Changing a nanobody against a Bacillales oxidase-family protein

The target is a pyridoxamine 5'-phosphate oxidase N-terminal domain-containing protein from Bacillales. The site spans several strands and the neighbouring helices and loops, with a mix of aromatic, aliphatic and charged side chains. The binder is a nanobody of 117 residues, whose three variable loops are called CDR1, CDR2 and CDR3.

Target sequence: MTDKQALEKKIIAVLEDNPYCSFGTVEGNQPKVRYMALFHDGLQLHLATSRKTHKVEELQSNPHVFLLAGYDGKWGREVLSIEGTAAVTSDDSLREKVWSKELKRWFSGPDDPDYVILDITPQRIELTSPDMDVQVWER

Starting nanobody: QVQLAESGGGLVQPGGSLRLSCSASGGYDLIQSMGWYRQAPGKQRELVASINFVFGGYTNYADSVKGRFTISRDNVEKRVYLEMNNLKPEDTAVYYCNAELMYPEYWGQGTQVTVSS

Predicted starting complex, target first:
Amino acid sequence: MTDKQALEKKIIAVLEDNPYCSFGTVEGNQPKVRYMALFHDGLQLHLATSRKTHKVEELQSNPHVFLLAGYDGKWGREVLSIEGTAAVTSDDSLREKVWSKELKRWFSGPDDPDYVILDITPQRIELTSPDMDVQVWER
Amino acid sequence: QVQLAESGGGLVQPGGSLRLSCSASGGYDLIQSMGWYRQAPGKQRELVASINFVFGGYTNYADSVKGRFTISRDNVEKRVYLEMNNLKPEDTAVYYCNAELMYPEYWGQGTQVTVSS
């Protein structure tokens, strides 16, 4: 197992432990951030949202994103800092995979035409350990 | 669902001031950020200012309004304000309140701001 493969397994374990993230986008030249439920398949990341939000509109203009997971105001947990790009998709398989009953408040079902997935490809991931050591993964 | 209502628009002379207010009901505790957008006739809607509810009240401003406009929130009254100073004719637009939740967002119906001699 390579050092990169070992780091990937460690990152995936941290993703599994962190069901939410801070999700950064660029709107014009301004950063915007919100808290979002985080799903993943290996290192590929998935966020649910509505196609009618302005964040979806902005991602079509500027797909660059940043995610922070694991930080809770205290040092003592592993933290992921993720730089990547997002594509908006209505893929049936991804929508079904991410679907949960919490989404019923906002969407009629996994086939709701407004329900979309942000399919996020990481380019660079920094894993910060509780002792402040940083390991860097790059695509 | 969250319902947003704007107020405070009107006609002012250049150099004047206005204070916009946006009230939020039906889910204020689910809002992660609120902001003001504006749209002039024939132009695209643009961000004016936003304020986060979950990241220590972090604010953003369009370059064109920095130093002149201030966004703030009142959690007791469930309102967001836009203080607009030193208004210019270029600030003339319909101003819309926006609220972003984890999955959806909501918009108010808009309030007209006209800056004219």
């Amino acid at each position: 197992m390579t050092d990169k493969q070992a780091l990937e397994k460690k990152i995936i374990a941290v993703l599994e432990d962190n069901p939410y993230c801070s999700f950064g986008t660029v709107e014009g030249n301004q950063p915007k951030v919100r808290y979002m439920a985080l799903f993943h398949d290996g290192l590929q990341l998935h966020l649910a949202t509505s196609r009618k939000t302005h964040k979806v509109e902005e991602l079509q203009s500027n797909p660059h994103v940043f995610l922070l997971a694991g930080y809770d105001g205290k040092w003592g947990r592993e933290v992921l800092s993720i730089e990547g790009t997002a594509a908006v998709t209505s893929d049936d398989s991804l929508r079904e995979k991410v679907w949960s009953k919490e989404l019923k408040r906002w969407f009629s079902g996994p086939d709701d035409p407004d329900y979309v997935i942000l399919d996020i490809t990481p380019q660079r991931i920094e894993l910060t350990s509780p002792d402040m050591d940083v390991q860097v993964w790059e695509r | 669902q969250v319902q947003l209502a704007e107020s405070g628009g009107g006609l002012v002379q250049p150099g004047g001031s206005l204070r916009l207010s946006c009230s939020a009901s039906g889910g204020y505790d689910l809002i992660q950020s609120m902001g003001w957008y504006r749209q002039a006739p024939g132009k695209q809607r643009e961000l004016v200012a936003s304020i986060n509810f979950v990241f220590g009240g972090y604010t953003n401003y369009a370059d064109s309004v920095k130093g002149r406009f201030t966004i703030s929130r009142d959690n007791v009254e469930k309102r967001v304000y836009l203080e607009m100073n030193n208004l210019k004719p270029e600030d003339t637009a319909v101003y819309y309140c926006n609220a972003e939740l984890m999955y959806p967002e909501y918009w108010g119906q808009g309030t007209q701001v006209t800056v004219s001699s």

Residues are numbered sequentially along each chain, without an antibody numbering scheme. All structures and shifts in binding here are computed, and none has been checked by measurement. Each trial alters the incumbent, the best design so far, and is compared with it.

1. Problem: Briefly, what do the binder changes F55W+Y106R do to predicted binding? Solution: They impair it greatly, and the starting design stays. The binder's F55, in CDR2, lies against target strand residues S22, V33, R34 and Y35, while its Y106, in CDR3, only grazes the target's W106. The variant cannot be placed reliably on the target. Tryptophan may be too bulky, or the new positive charge unwelcome, but the pair does not let us separate these ideas.

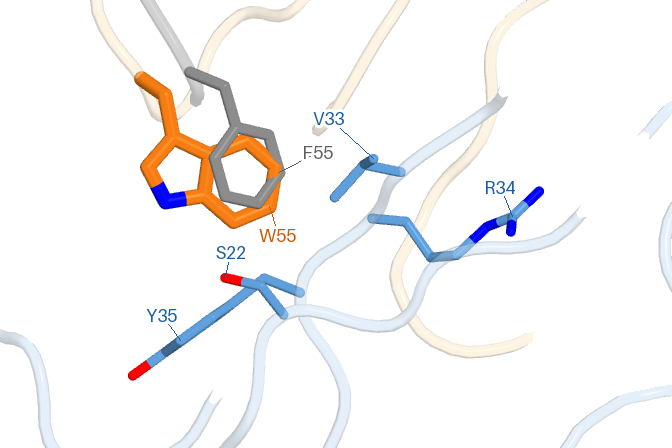
F55W beside target S22, V33, R34 and Y35, with the old side chain gray, the new one orange and target residues blue. Each close-up shows one of several predicted models, with close polar atoms joined by dashes; a bond that most other predictions lack is treated as absent in the text.

2. Problem: Does E105D, in CDR3, weaken or strengthen the binder's modelled grip? Solution: Neither; the predicted grip is essentially unchanged, and the change is not kept. The binder's E105 rests against target T53 and H54, hydrogen bonding to both the backbone and side chain of H54. Aspartate, one carbon shorter, keeps the T53 contact and the backbone bond but gives up the rest. The longer reach seems dispensable.

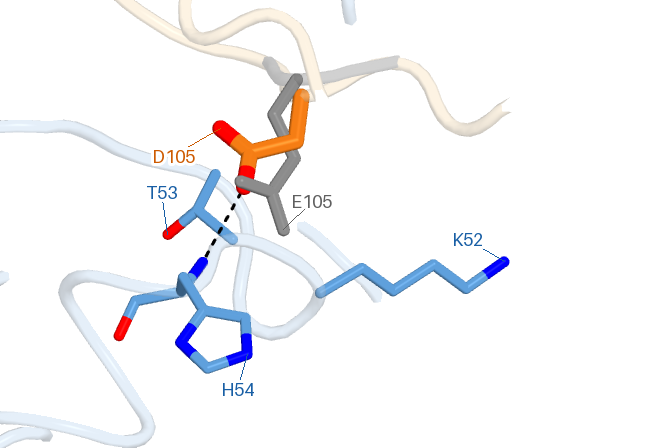
E105D near target K52, T53 and H54.

3. Problem: Predict the consequence of P104V, also in CDR3, for target engagement. Solution: Engagement is predicted to be stronger, and this becomes the incumbent. Proline and valine both touch the target's W106. Elsewhere, binder N60 trades a hydrogen bond to the backbone of target P31 for contact with K32, binder Y37 loses its bond to target E27, and binder Y103 no longer leans on target E102. These shifts do not explain a gain. Perhaps removing proline's ring frees the loop to settle while keeping a nonpolar group beside the tryptophan.

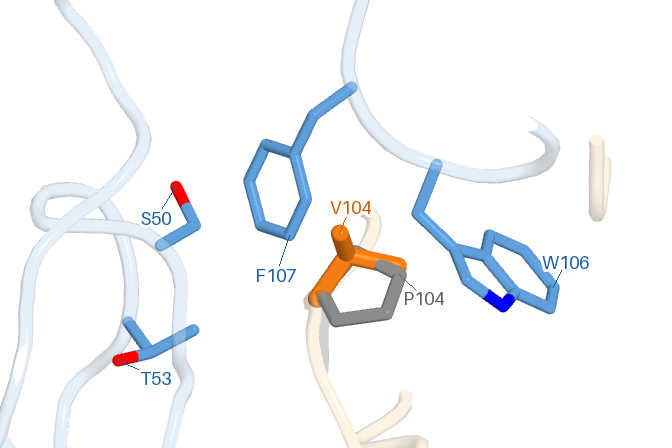
P104V with target S50, T53, W106 and F107.

4. Problem: What is the net effect when the incumbent takes the CDR3 change M102L? Solution: A net loss in predicted binding, so methionine stays. The binder's M102 stretches across target Y20, Y35, M36 and A37, whereas leucine reaches only Y20 and M36. New hydrogen bonds from binder Y37 and N60 evidently do not compensate. A flexible, unbranched chain probably follows this surface better than a shorter, forked one.

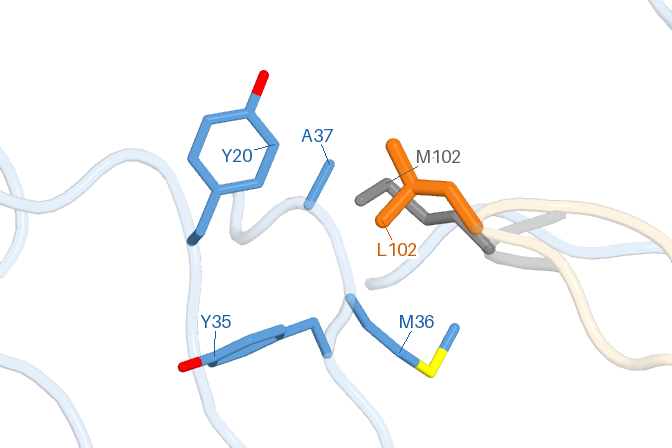
M102L among target Y20, Y35, M36 and A37.

5. Problem: In short, how does Y103R in CDR3 affect predicted binding? Solution: It impairs it severely and is discarded. The binder's Y103 nestles among target A48, L103, W106 and F107 and hydrogen bonds to target E102, while its backbone bonds to target T49 and S50. With arginine, no dependable bound structure emerges. A flexible, charged chain is probably a poor substitute for a flat ring in these largely nonpolar surroundings.

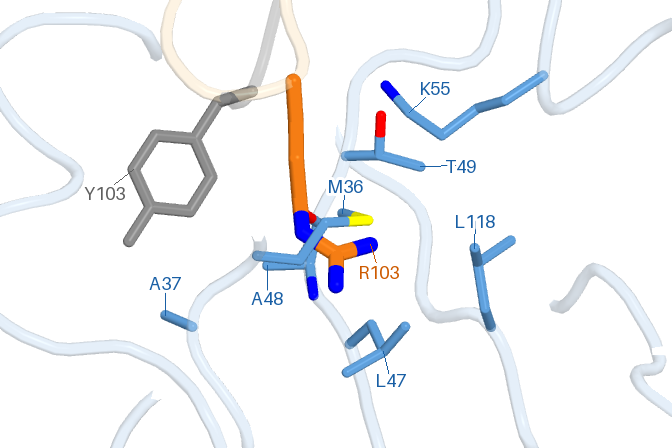
Y103R laid onto the earlier design's pose, with target M36, A37, L47, A48, T49, K55 and L118.

6. Problem: Would E100Y, in CDR3, loosen or tighten the modelled grip? Solution: It is predicted to loosen it greatly, so the incumbent stands. The binder's E100 forms salt bridges with target R34 and K55, and touches and hydrogen bonds to target H54. The tyrosine variant has no trustworthy placement. The likely reason is that a large neutral ring cannot supply the negative charge that these basic residues pair with.

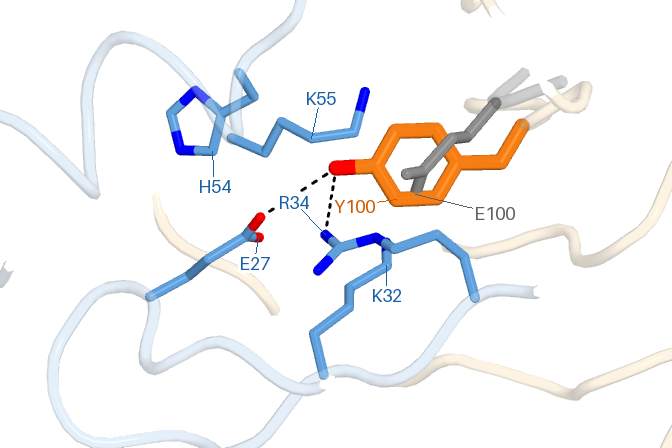
E100Y near target E27, K32, R34, H54 and K55.

7. Problem: Forecast how F55L, in CDR2, affects target engagement. Solution: Probably no change in predicted engagement, and phenylalanine is retained. Of the ring's target neighbours, S22, V33, R34 and Y35, leucine keeps only V33. Meanwhile binder N60 regains its bond to the backbone of target P31, and binder Y103 its contact with target E102. These may offset the loss, or the ring may contribute less than its spread suggests.

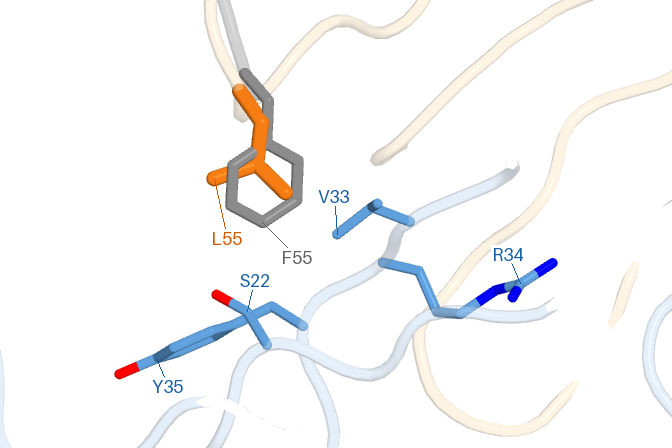
F55L beside target S22, V33, R34 and Y35.

8. Problem: What is the net effect of E105D now that the binder carries V104? Solution: A net gain in predicted binding, giving a new incumbent. As in trial 2, aspartate keeps target T53 and the backbone bond to H54, and releases the H54 side chain. This time binder Y37 gains a hydrogen bond to target K32, and binder N60 swaps its K32 contact for a bond to the P31 backbone. The neighbouring valine may let the shorter acid sit more comfortably. A change that is neutral in one background can be worth trying in another.

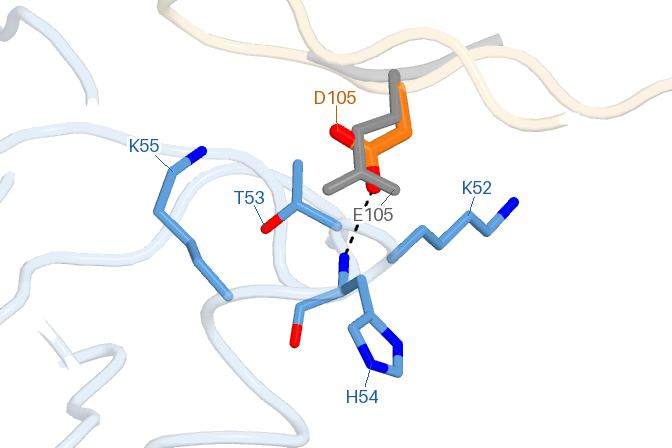
E105D with target K52, T53, H54 and K55.

9. Problem: Briefly, what does the CDR3 change Y103N mean for predicted binding? Solution: It impairs it greatly and is dropped. The model finds no reliable arrangement for this variant. Asparagine can form hydrogen bonds, but it is probably too small and polar to replace the ring among target A48, L103, W106 and F107, and too short to reach target E102.

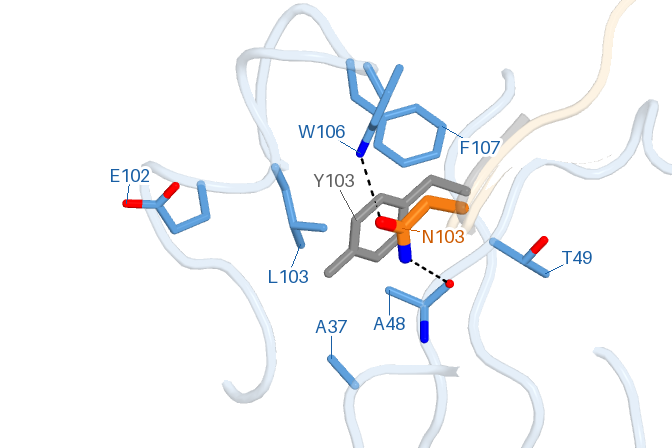
Y103N among target A37, A48, T49, E102, L103, W106 and F107.

10. Problem: Do the CDR3 changes L101I+Y103F weaken or strengthen the modelled grip? Solution: They are predicted to weaken it sharply, and neither is kept. At binder position 101, isoleucine touches target W106 just as leucine does. Phenylalanine at 103 preserves the backbone bonds and adds contact with target A37 and E102, but loses F107 and, lacking a hydroxyl, the hydrogen bond to E102. That bond is a plausible cause, although isoleucine's branching close to the backbone could also disturb the loop.

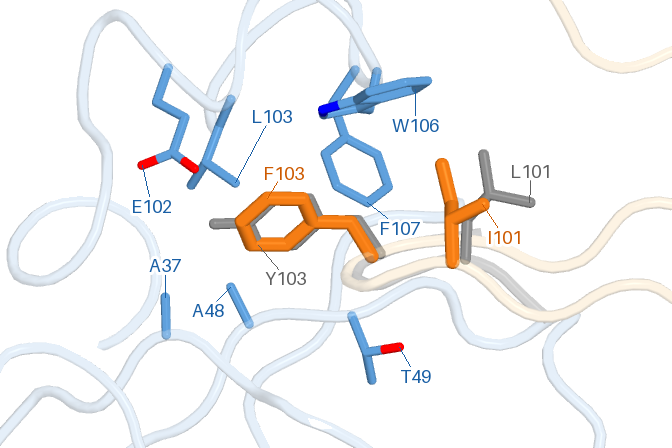
L101I+Y103F with target A37, A48, T49, E102, L103, W106 and F107.

11. Problem: Predict the consequence of L101F, in CDR3, for engagement. Solution: Weaker engagement is expected, so leucine remains. Both side chains meet the target's W106, and binder N60 picks up contact with target Q30. The contacts do not account for the decline. An aromatic partner for the tryptophan is no automatic benefit, and the larger ring may simply fit less well.

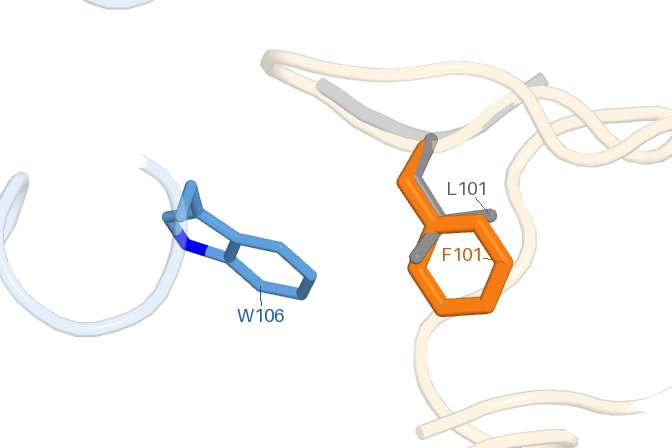
L101F beside target W106.

12. Problem: What is the net effect of N52F+Y103W, in CDR2 and CDR3? Solution: A large net loss in predicted binding, leaving the incumbent in place. The binder's N52 hydrogen bonds to the backbone of target V33, which phenylalanine merely brushes. Tryptophan at 103 keeps the backbone bonds and reaches target A37, but loses F107 and the bond to E102. Both changes exchange a specific polar contact for bulk, and either could be responsible.

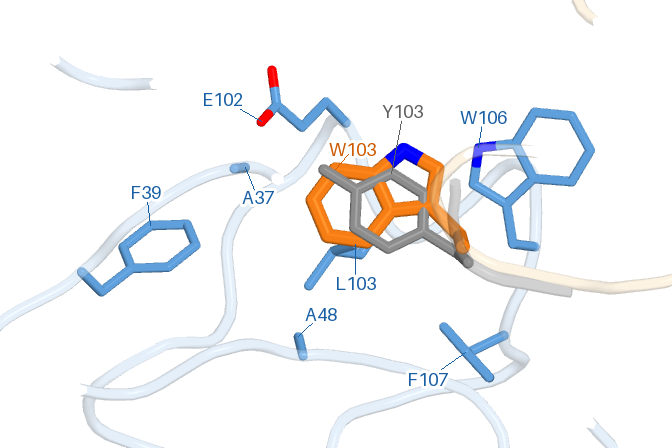
Y103W among target A37, F39, A48, E102, L103, W106 and F107.

13. Problem: What does Y103H in CDR3 do to predicted binding? Solution: It impairs it, though less than arginine or asparagine, and tyrosine stays. Histidine retains the backbone bonds and the contacts with target A48, L103, W106 and F107. It gains a hydrogen bond to the A48 backbone but makes none to E102, and binder L30 slips away from target W106. A ring seems to preserve much of the fit, while tyrosine's size and hydroxyl probably add the rest.

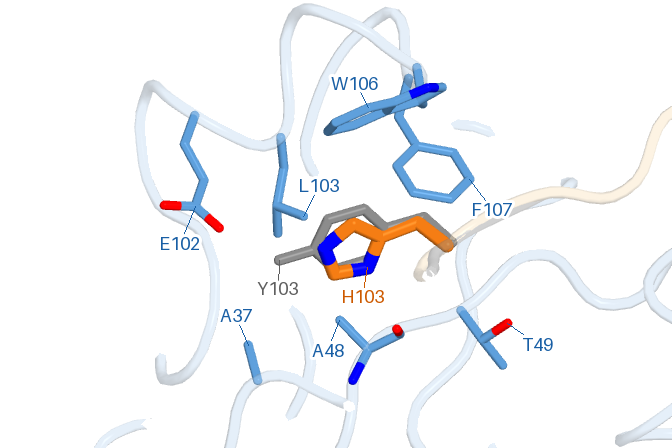
Y103H among target A37, A48, T49, E102, L103, W106 and F107.

14. Problem: Would V54S+F55H, both in CDR2, slacken or strengthen the modelled grip? Solution: They strengthen the predicted grip, and both enter the incumbent. The binder's V54 has no consistent target contact at this stage, whereas serine touches target Y35. Histidine at 55 keeps phenylalanine's target neighbours, S22, V33, R34 and Y35, and adds a hydrogen bond to S22. The backbone of binder M102 also bonds to target K55. A polar ring plausibly suits a patch that includes a serine hydroxyl, but neither change can take the credit alone.

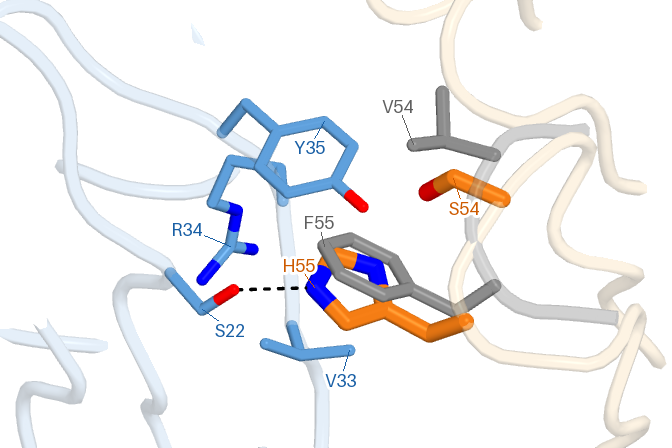
V54S+F55H beside target S22, V33, R34 and Y35.

15. Problem: Forecast the effect of Q32V+Y106F, in CDR1 and CDR3, on engagement. Solution: Much weaker engagement is predicted, and the pair is set aside. The binder's Q32 lies against target Y35 and hydrogen bonds to its backbone. Valine does neither and only skims target R34, while binder M102 also loses Y35. Phenylalanine at binder position 106 makes fuller contact with target W106 than tyrosine does. Losing the hold on Y35 is the likelier explanation, though it is not tested separately.

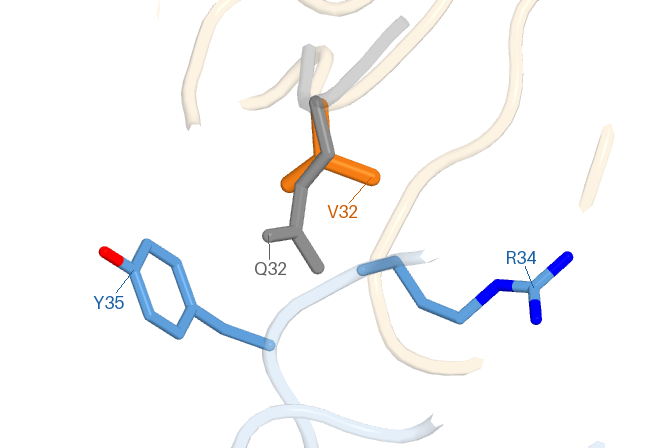
Q32V near target R34 and Y35.

16. Problem: What is the net effect of the binder changes M34V+S50Y, in CDR1 and CDR2? Solution: A net gain in predicted binding, and both are carried forward. Neither methionine nor valine at 34 keeps in contact with the target. At 50, serine hardly reaches target K32, while tyrosine lies against it, as a ring can along lysine's carbon chain. Binder Q32 also gains contact with target R34, binder L47 with target Q30, and binder Y37 bonds again to target E27. Tyrosine offers the visible explanation, but valine could help by adjusting the nanobody's own structure.

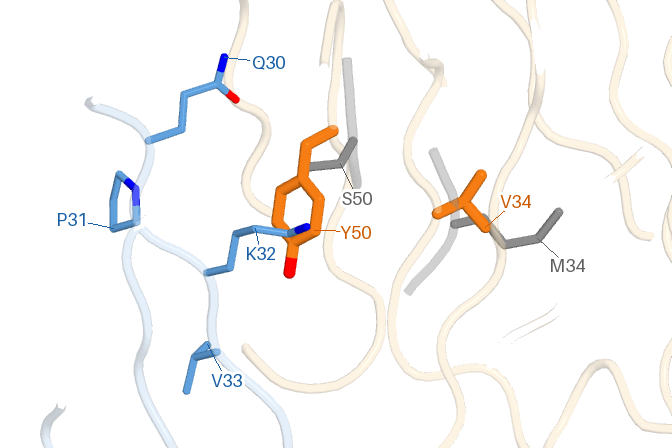
M34V+S50Y with target Q30, P31, K32 and V33.

The overall best design carries M34V+S50Y+V54S+F55H+P104V+E105D. Its predicted binding is far better than that of the start, and its interface is modelled with confidence.

Final nanobody: QVQLAESGGGLVQPGGSLRLSCSASGGYDLIQSVGWYRQAPGKQRELVAYINFSHGGYTNYADSVKGRFTISRDNVEKRVYLEMNNLKPEDTAVYYCNAELMYVDYWGQGTQVTVSS

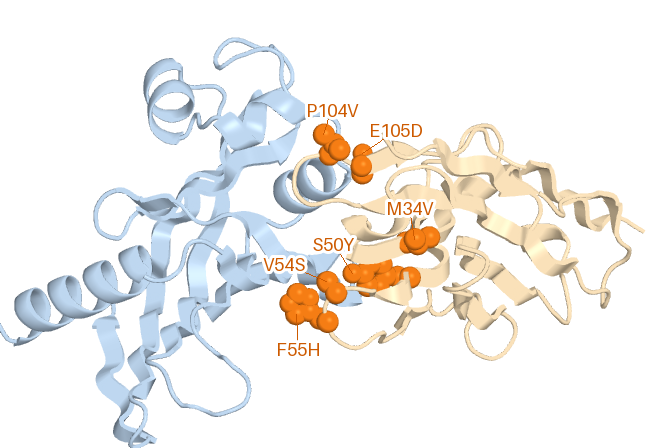
The whole final complex, with the target pale blue, the binder pale orange and the side chains that differ from the start as orange spheres.

What does this target want from a binder? The predictions favor an interface centred on CDR3. Binder position 103 does best as tyrosine, with its ring among target A48, L103, W106 and F107, its hydroxyl at target E102 and its backbone bonded to target T49 and S50. Binder 100 favors an acid facing target R34 and K55, and binder 102 a flexible methionine across target Y20, Y35, M36 and A37. Modest aliphatic side chains, binder L101 and V104, suit target W106. With V104 present, the short acid D105 is preferred at target T53 and H54.

Along the strands, the models favor keeping binder Q32 and N52, which hydrogen bond to the target backbone, and framework Y37, which bonds to target E27, K32 and H54. They also favor two binder pairs, each supported only as a pair: S54 with H55 near target Y35 and S22, and V34 with Y50, whose ring meets target K32.

The predictions argue against arginine, asparagine or histidine at binder 103, tyrosine at 100, leucine at 102 and phenylalanine at 101. They also disfavor the combinations F55W+Y106R, L101I+Y103F, N52F+Y103W and Q32V+Y106F. Above all, they warn against giving up a well-placed charge or hydrogen bond merely to add nonpolar surface.